Designing an antibody Fv against Cardiobacterium RecX

The binder covers a surface of the regulatory protein RecX that is built from helices and their connecting loops. It is rich in arginine and lysine, with nonpolar side chains among the charges.

Target sequence: MSSSDDARRAIEARCLAALGRREYSRAELAAKLGEFPAEDVAAVLETLAERGWQSDARFAESYLRGHRGYGRLKIRHELEARGIRGELLRETLDSADWFAAAREVYQKKYSAPATTPQERAKRQRFMAQRGFSYEEIQQAMTATQDEA

Starting binder: VH: QVQLVESGGGVVRPGRSLRLSCAASGFTFSNYKMNWVRQAPGKGLEWVAYIFYSSLLTYYRDSVKGRFTISRDDSKNTLYLQMNSLRTEDTAVYYCARIGDGDDDDDSYYYGMDVWGLGTTVTVSS VL: DIVMTQSPLSLSVTPGEPASISCRSSQSLLLFEDDNSLDWYLQKPGHSPQLLIYLASNRASGVPDRFSGSGSGTEYTLKISRVEAEDVGVYYCMQFVEFPLTFGQGTKLEIK

This is the structural model for those sequences.
Amino acid sequence: MSSSDDARRAIEARCLAALGRREYSRAELAAKLGEFPAEDVAAVLETLAERGWQSDARFAESYLRGHRGYGRLKIRHELEARGIRGELLRETLDSADWFAAAREVYQKKYSAPATTPQERAKRQRFMAQRGFSYEEIQQAMTATQDEA
Amino acid sequence: QVQLVESGGGVVRPGRSLRLSCAASGFTFSNYKMNWVRQAPGKGLEWVAYIFYSSLLTYYRDSVKGRFTISRDDSKNTLYLQMNSLRTEDTAVYYCARIGDGDDDDDSYYYGMDVWGLGTTVTVSS
Amino acid sequence: DIVMTQSPLSLSVTPGEPASISCRSSQSLLLFEDDNSLDWYLQKPGHSPQLLIYLASNRASGVPDRFSGSGSGTEYTLKISRVEAEDVGVYYCMQFVEFPLTFGQGTKLEIK
Repeated sequence: MSSSDDARRAIEARCLAALGRREYSRAELAAKLGEFPAEDVAAVLETLAERGWQSDARFAESYLRGHRGYGRLKIRHELEARGIRGELLRETLDSADWFAAAREVYQKKYSAPATTPQERAKRQRFMAQRGFSYEEIQQAMTATQDEA
Repeated sequence: QVQLVESGGGVVRPGRSLRLSCAASGFTFSNYKMNWVRQAPGKGLEWVAYIFYSSLLTYYRDSVKGRFTISRDDSKNTLYLQMNSLRTEDTAVYYCARIGDGDDDDDSYYYGMDVWGLGTTVTVSS
Repeated sequence: DIVMTQSPLSLSVTPGEPASISCRSSQSLLLFEDDNSLDWYLQKPGHSPQLLIYLASNRASGVPDRFSGSGSGTEYTLKISRVEAEDVGVYYCMQFVEFPLTFGQGTKLEIK
């Protein structure tokens, strides 16, 4: 009784301090609390979610906001790794305009149109490594050329 | 530009009250957890209070618990500190500070208290 | 409450020379086994505090690379590889492992 109560108080204190600093997904917190019995961790995390201290929805939104330099493919992968799935994942990814994001990243990085096929290919690789789709990259590069 | 501006400081006698305000601009205030931190003349930094996204979850240093109330009005982008039963030991410059939540160029979701106000001075003297 | 102890409390440095500031905590600042919940702040004369280092070793935006942080558990160090006149001020460490949040006493850095 007292050992489980002590464990739950320790888990709660760490989680509250962590959540006081930033958002965490439930899966992320659980992974970081491996030194404690899984039953106690699950019970505390359920309570913190019921109280609104922890929210996967707020975590996902905060993650997207903090990683604006990346495209849908990379953000999807990173959210999945942190336990965001299903409808929440879809809603989070659909909340951003990824074509606009691609244009913003491209225009911040490049101030003038590409003048050679080699330069275009280099720029396409940069954008793909950031997780943007082919269609998003092409539109971003075309919008810049229209201005030129 | 991200900015915090405190106001409401002044000179008061012990036992009186003051209400500090912290006006936020240049960011979505409702997304940020906030602190009040104070500094007595010639002394170091001292944390005072913390508020979550909602007024339901707050923490205070022991010496102000029951006398000070931190609150927020997200519709006005404003953080408050209601200070009742003021004591001479509460004399300090009071800063509001936001807890940062990341940067596009950084993999961290925590950024420390990345934005501080200019401070407002509270003097409690008999 | 976690007590944060800085050393030295005052430091006088010749421009261009290195400086080192120590921060010790009364208990571990590992929030989880991999998060060092220790931040460093600088308060220049007449100014508000500004973030220098978060999570023990990460430089805040705009902080020169001559500043570096290191340490784990209960012992942390802020280093300035070559002190400049603009580095004058009071340096504070702070923990965010548990409430109440607590600062060290401060280390005043002056130019010799």

Binder residues are marked HC (heavy chain) or LC (light chain) and numbered sequentially along each chain; unmarked residues belong to RecX. All structures and binding effects here are computed, not measured. Each mutant is compared with the parent sequence, the best design so far.

1. HC D104, in CDR-H3, rests against R68. Does HC D104S raise binding? Prediction: It does, and the edit is kept. The serine only grazes G66, so the contacts do not explain the gain.

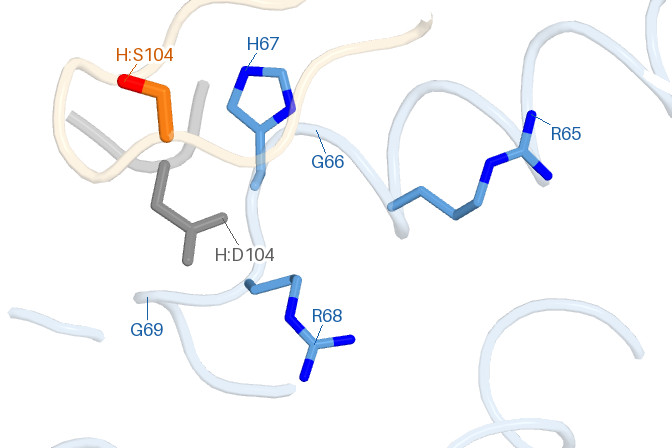
HC D104S beside target R65, G66 and R68, with the old side chain gray, the new one orange and target residues blue. Here and below, any dashes link polar atoms that lie close in one sampled model; the discussion ignores those that don't recur across predictions.

2. LC F32, in CDR-L1, nestles among R14, A18, Y24, L29, K32 and L33, while LC F99 brushes L16 and A17. Do LC F32A and LC F99Y make a better binder? Prediction: No, a far poorer one. The alanine reaches only K32, and the tyrosine meets A17. Losing the ring's broad packing is the likely cost, though the edits are not separated.

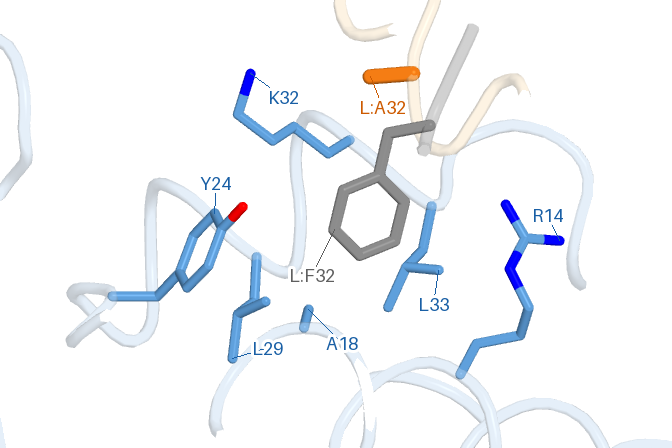
LC F32A with target R14, A18, Y24, L29, K32 and L33.

3. HC Y111 lightly touches R21, and LC F32 fills the patch around A18. How do HC Y111K and LC F32L alter recognition? Prediction: Recognition worsens greatly. The lysine finds no lasting contact, and the leucine misses R14 and L29. A smaller hydrophobic residue may not fill this patch, but the added positive charge near a basic surface could also hurt.

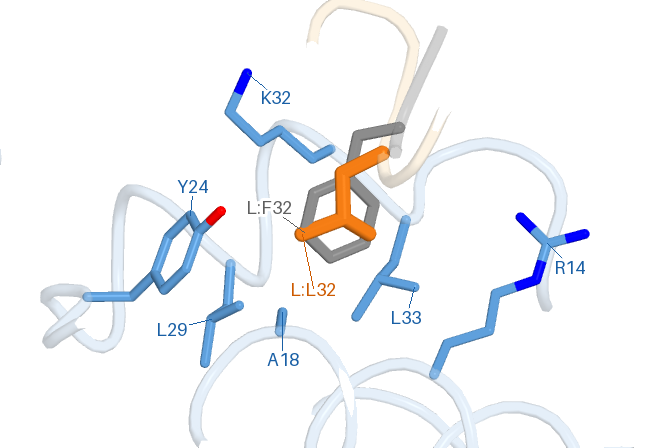
LC F32L with target R14, A18, Y24, L29, K32 and L33.

4. HC K33, in CDR-H1, hydrogen-bonds to the L19 backbone and lies against G20. Should HC K33R bind worse than the parent sequence? Prediction: No, about the same, and it is not kept. Arginine adds a hydrogen bond to the G20 backbone, a salt bridge to E23, and packing against R21 and R22. Extra contacts need not bring a gain.

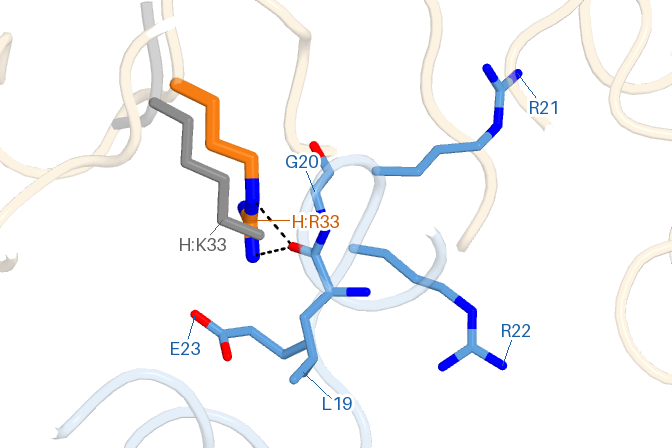
HC K33R along target L19 to E23.

5. HC Y109 hydrogen-bonds to R22 and leans on R22, Y63 and H67; LC S37 skims R21. What is the binding verdict on HC Y109N with LC S37P? Prediction: Unfavorable, with weaker binding. The asparagine retains only packing against R22, and the proline presses on R21. The lost aromatic contacts, a constrained CDR-L1 backbone, or both may be responsible.

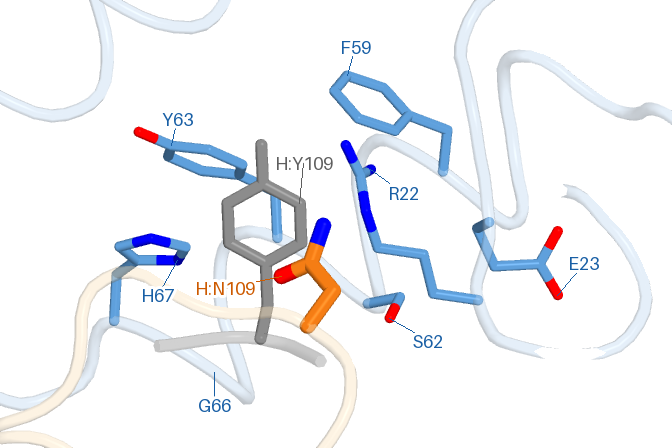
HC Y109N near target R22, Y63 and H67.

6. HC K33 contacts L19 and G20, HC Y53 hydrogen-bonds to E23 and lies against R58, and HC D101 pairs with R65. Does the mutant with HC K33R, HC Y53I and HC D101E bind more tightly? Prediction: Yes, far more tightly, and it becomes the parent sequence. The arginine bonds to the backbone of L19, G20 and R22 and pairs with E23. The isoleucine keeps R58 but releases E23, and the longer glutamate holds R65 while hydrogen-bonding to S62. Since HC K33R alone changes little, the gain seems to need at least one other edit; perhaps removing the tyrosine leaves E23 freer for the arginine.

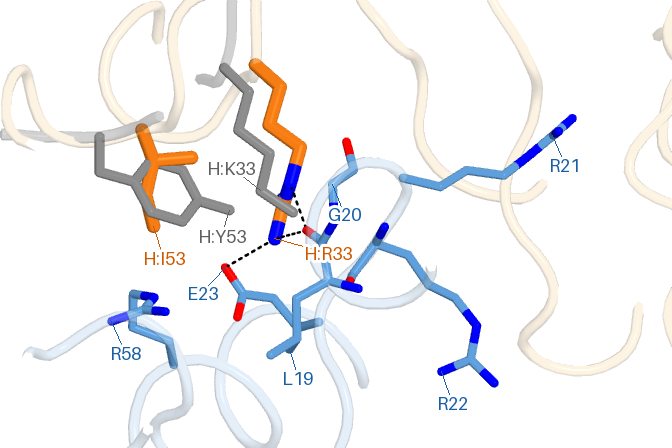
HC K33R and HC Y53I with target L19 to E23 and R58.

7. LC F32 still sits among R14, A18, Y24, L29, K32 and L33. Does LC F32D raise binding? Prediction: It doesn't; it lowers it sharply. The aspartate touches only K32, forming a salt bridge as LC D34 loses its own. This single edit suggests that a charge pair cannot replace the ring's nonpolar packing.

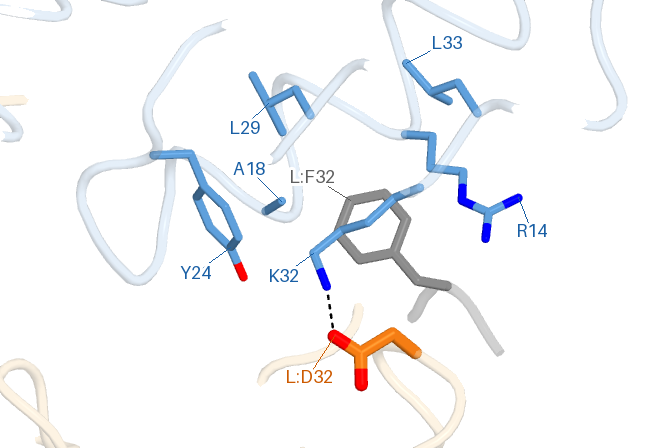
LC F32D with target R14, A18, Y24, L29, K32 and L33.

8. HC L56 just reaches W53, and HC D107 just reaches H67. Do HC L56W and HC D107N make a better binder? Prediction: No, it is on par with the parent sequence, which stays. The tryptophan settles against W53, the asparagine has no stable partner, and HC E101 loses its bond to S62. Small gains and losses may cancel.

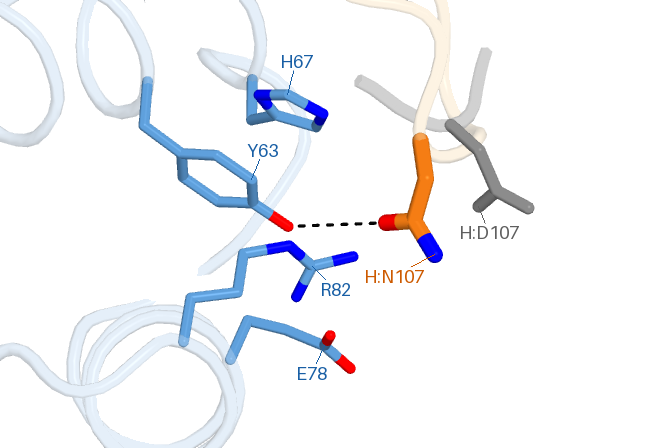
HC D107N with target Y63, H67, E78 and R82.

9. HC G112, in CDR-H3, has marginal contact with R21. How does HC G112Y alter recognition? Prediction: Recognition is essentially unchanged, and the edit is dropped. The tyrosine also only grazes R21, suggesting that its bulk adds little to the interface.

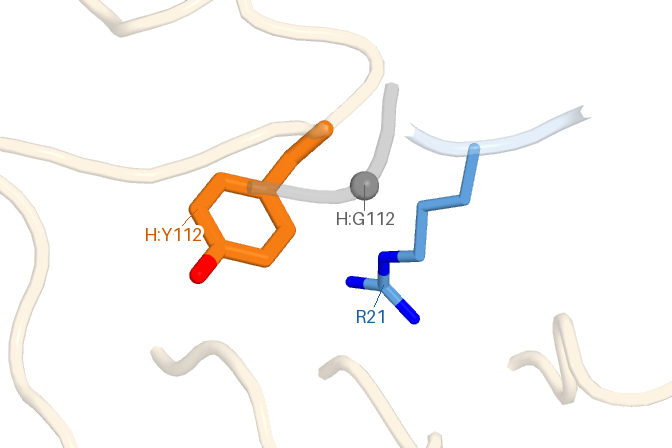
HC G112Y beside target R21.

10. HC L57 rests on W53, and HC Y111 brushes R21. Should the mutant with HC L57F and HC Y111F bind worse? Prediction: No, about the same, so the parent sequence stands. HC F57 covers both R51 and W53, while HC F111 makes no persistent contact. Both sites appear to tolerate phenylalanine.

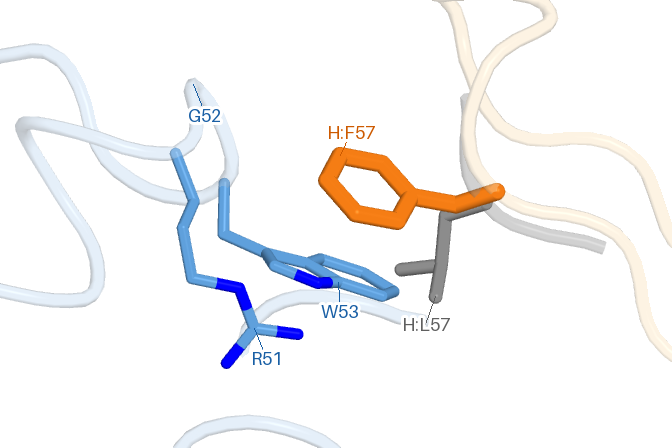
HC L57F with target R51, G52 and W53.

11. HC D105, in CDR-H3, skims Y70 and R130. What is the binding verdict on HC D105Q? Prediction: Indifferent, with no real change, and the edit is set aside. The glutamine lightly touches those residues and H67, so the charge seems dispensable in this parent sequence.

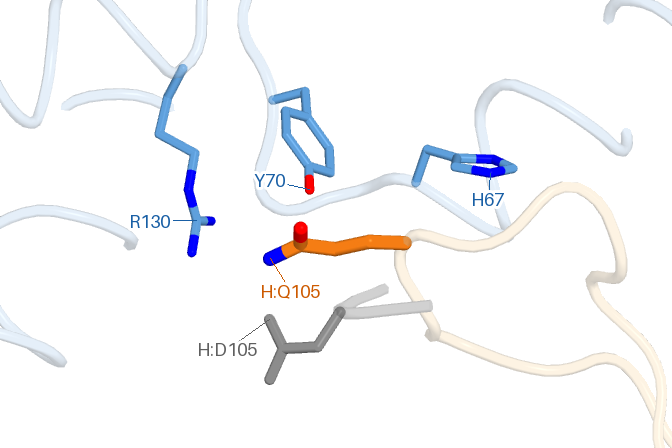
HC D105Q with target H67, Y70 and R130.

12. HC S108 grazes H67, and LC D34 forms a salt bridge with K32. Does the mutant with HC S108D and LC D34G bind more tightly? Prediction: No, binding is essentially unchanged, and neither edit is kept. Neither new residue holds a contact, but LC D35 takes over the bridge to K32, which may cushion the loss.

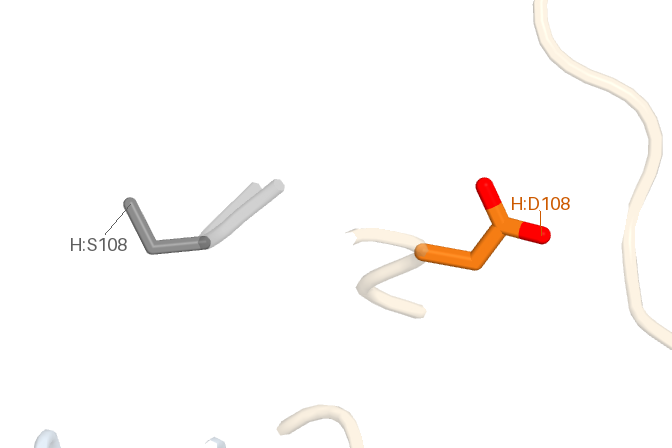
HC S108D, with the old binder laid onto the new pose and no target residue close enough to draw.

13. HC R33 grips the stretch from L19 to E23, HC F52 lies against W53 and R58, and HC Y59 brushes L16. Do HC R33E, HC F52D and HC Y59F raise binding? Prediction: They don't; they lower it greatly. The glutamate loses the backbone bonds and faces the like charge of E23, the aspartate scarcely reaches R58, and HC F59 meets L16. Repulsion and lost packing probably contribute, though no one edit can be blamed.

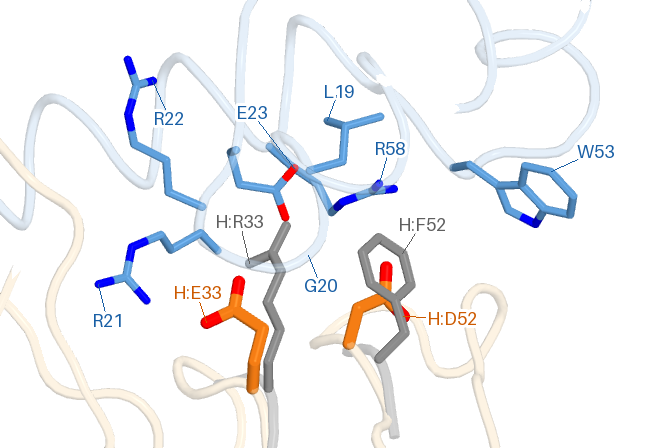
HC R33E and HC F52D with target L19 to E23, W53 and R58.

14. LC S37 hardly touches R21, and LC F99 has no stable contact in this parent sequence. Do LC S37E and LC F99W make a better binder? Prediction: Yes, and both edits are carried forward. The glutamate forms a salt bridge with R21, and the tryptophan brushes L16, A17 and G20. Bridges also appear from HC D105 to K108 and from LC D35 to K32. Better charge pairing is a plausible cause, but neither edit is tested alone.

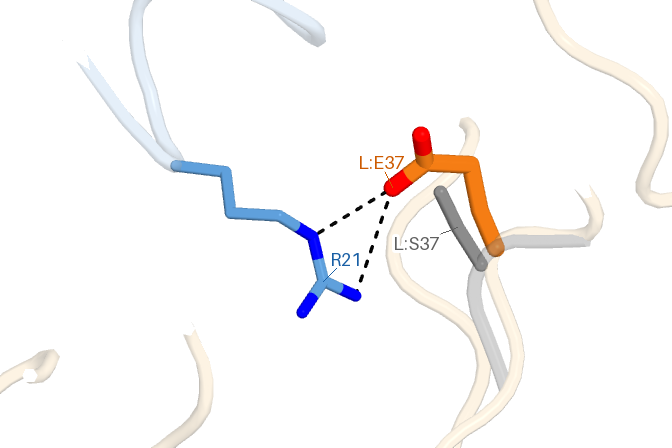
LC S37E beside target R21.

15. LC F32 now lies against A18, K32 and L33, framework residue LC Y54 grazes R21, and LC F96 covers G20 and R21. How do LC F32E, LC Y54W and LC F96Y alter recognition? Prediction: Recognition worsens greatly. The binder cannot be placed reliably, so there are no new contacts to interpret. The result fits the harm from LC F32D, though the other edits may contribute.

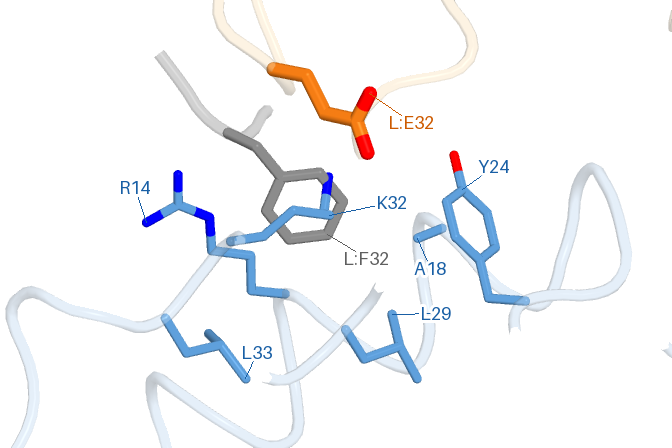
LC F32E with target R14, A18, Y24, L29, K32 and L33.

The best design is mutant 14, predicted to bind far better than the start, with a confidently modelled interface. It carries HC K33R, HC Y53I, HC D101E, HC D104S, LC S37E and LC F99W.

Final binder: VH: QVQLVESGGGVVRPGRSLRLSCAASGFTFSNYRMNWVRQAPGKGLEWVAYIFISSLLTYYRDSVKGRFTISRDDSKNTLYLQMNSLRTEDTAVYYCARIGEGDSDDDSYYYGMDVWGLGTTVTVSS VL: DIVMTQSPLSLSVTPGEPASISCRSSQSLLLFEDDNELDWYLQKPGHSPQLLIYLASNRASGVPDRFSGSGSGTEYTLKISRVEAEDVGVYYCMQFVEWPLTFGQGTKLEIK

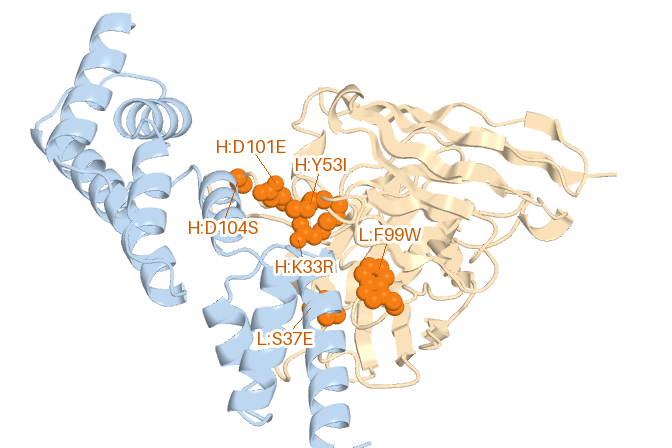
The final complex, with RecX pale blue, the binder pale orange and side chains changed from the start as orange spheres.

The predictions favor a large aromatic side chain at LC 32, against the patch around A18, K32 and L33; every mutant that replaces this phenylalanine fares far worse. They favor arginine at HC 33, bonding to the backbone around G20 and pairing with E23, in combination with isoleucine at HC 53 and glutamate at HC 101. They also favor serine over aspartate at HC 104, and glutamate at LC 37, facing R21, together with tryptophan at LC 99.

On the less direct evidence of combined edits, keep the rings of HC F52 and HC Y109, and avoid an acid at HC 33 or proline at LC 37. Extra bulk at HC 56, HC 57 or HC 112 brings no evident predicted benefit. Although this surface is basic, acids seem to suit it where they reach a positive partner without displacing nonpolar packing.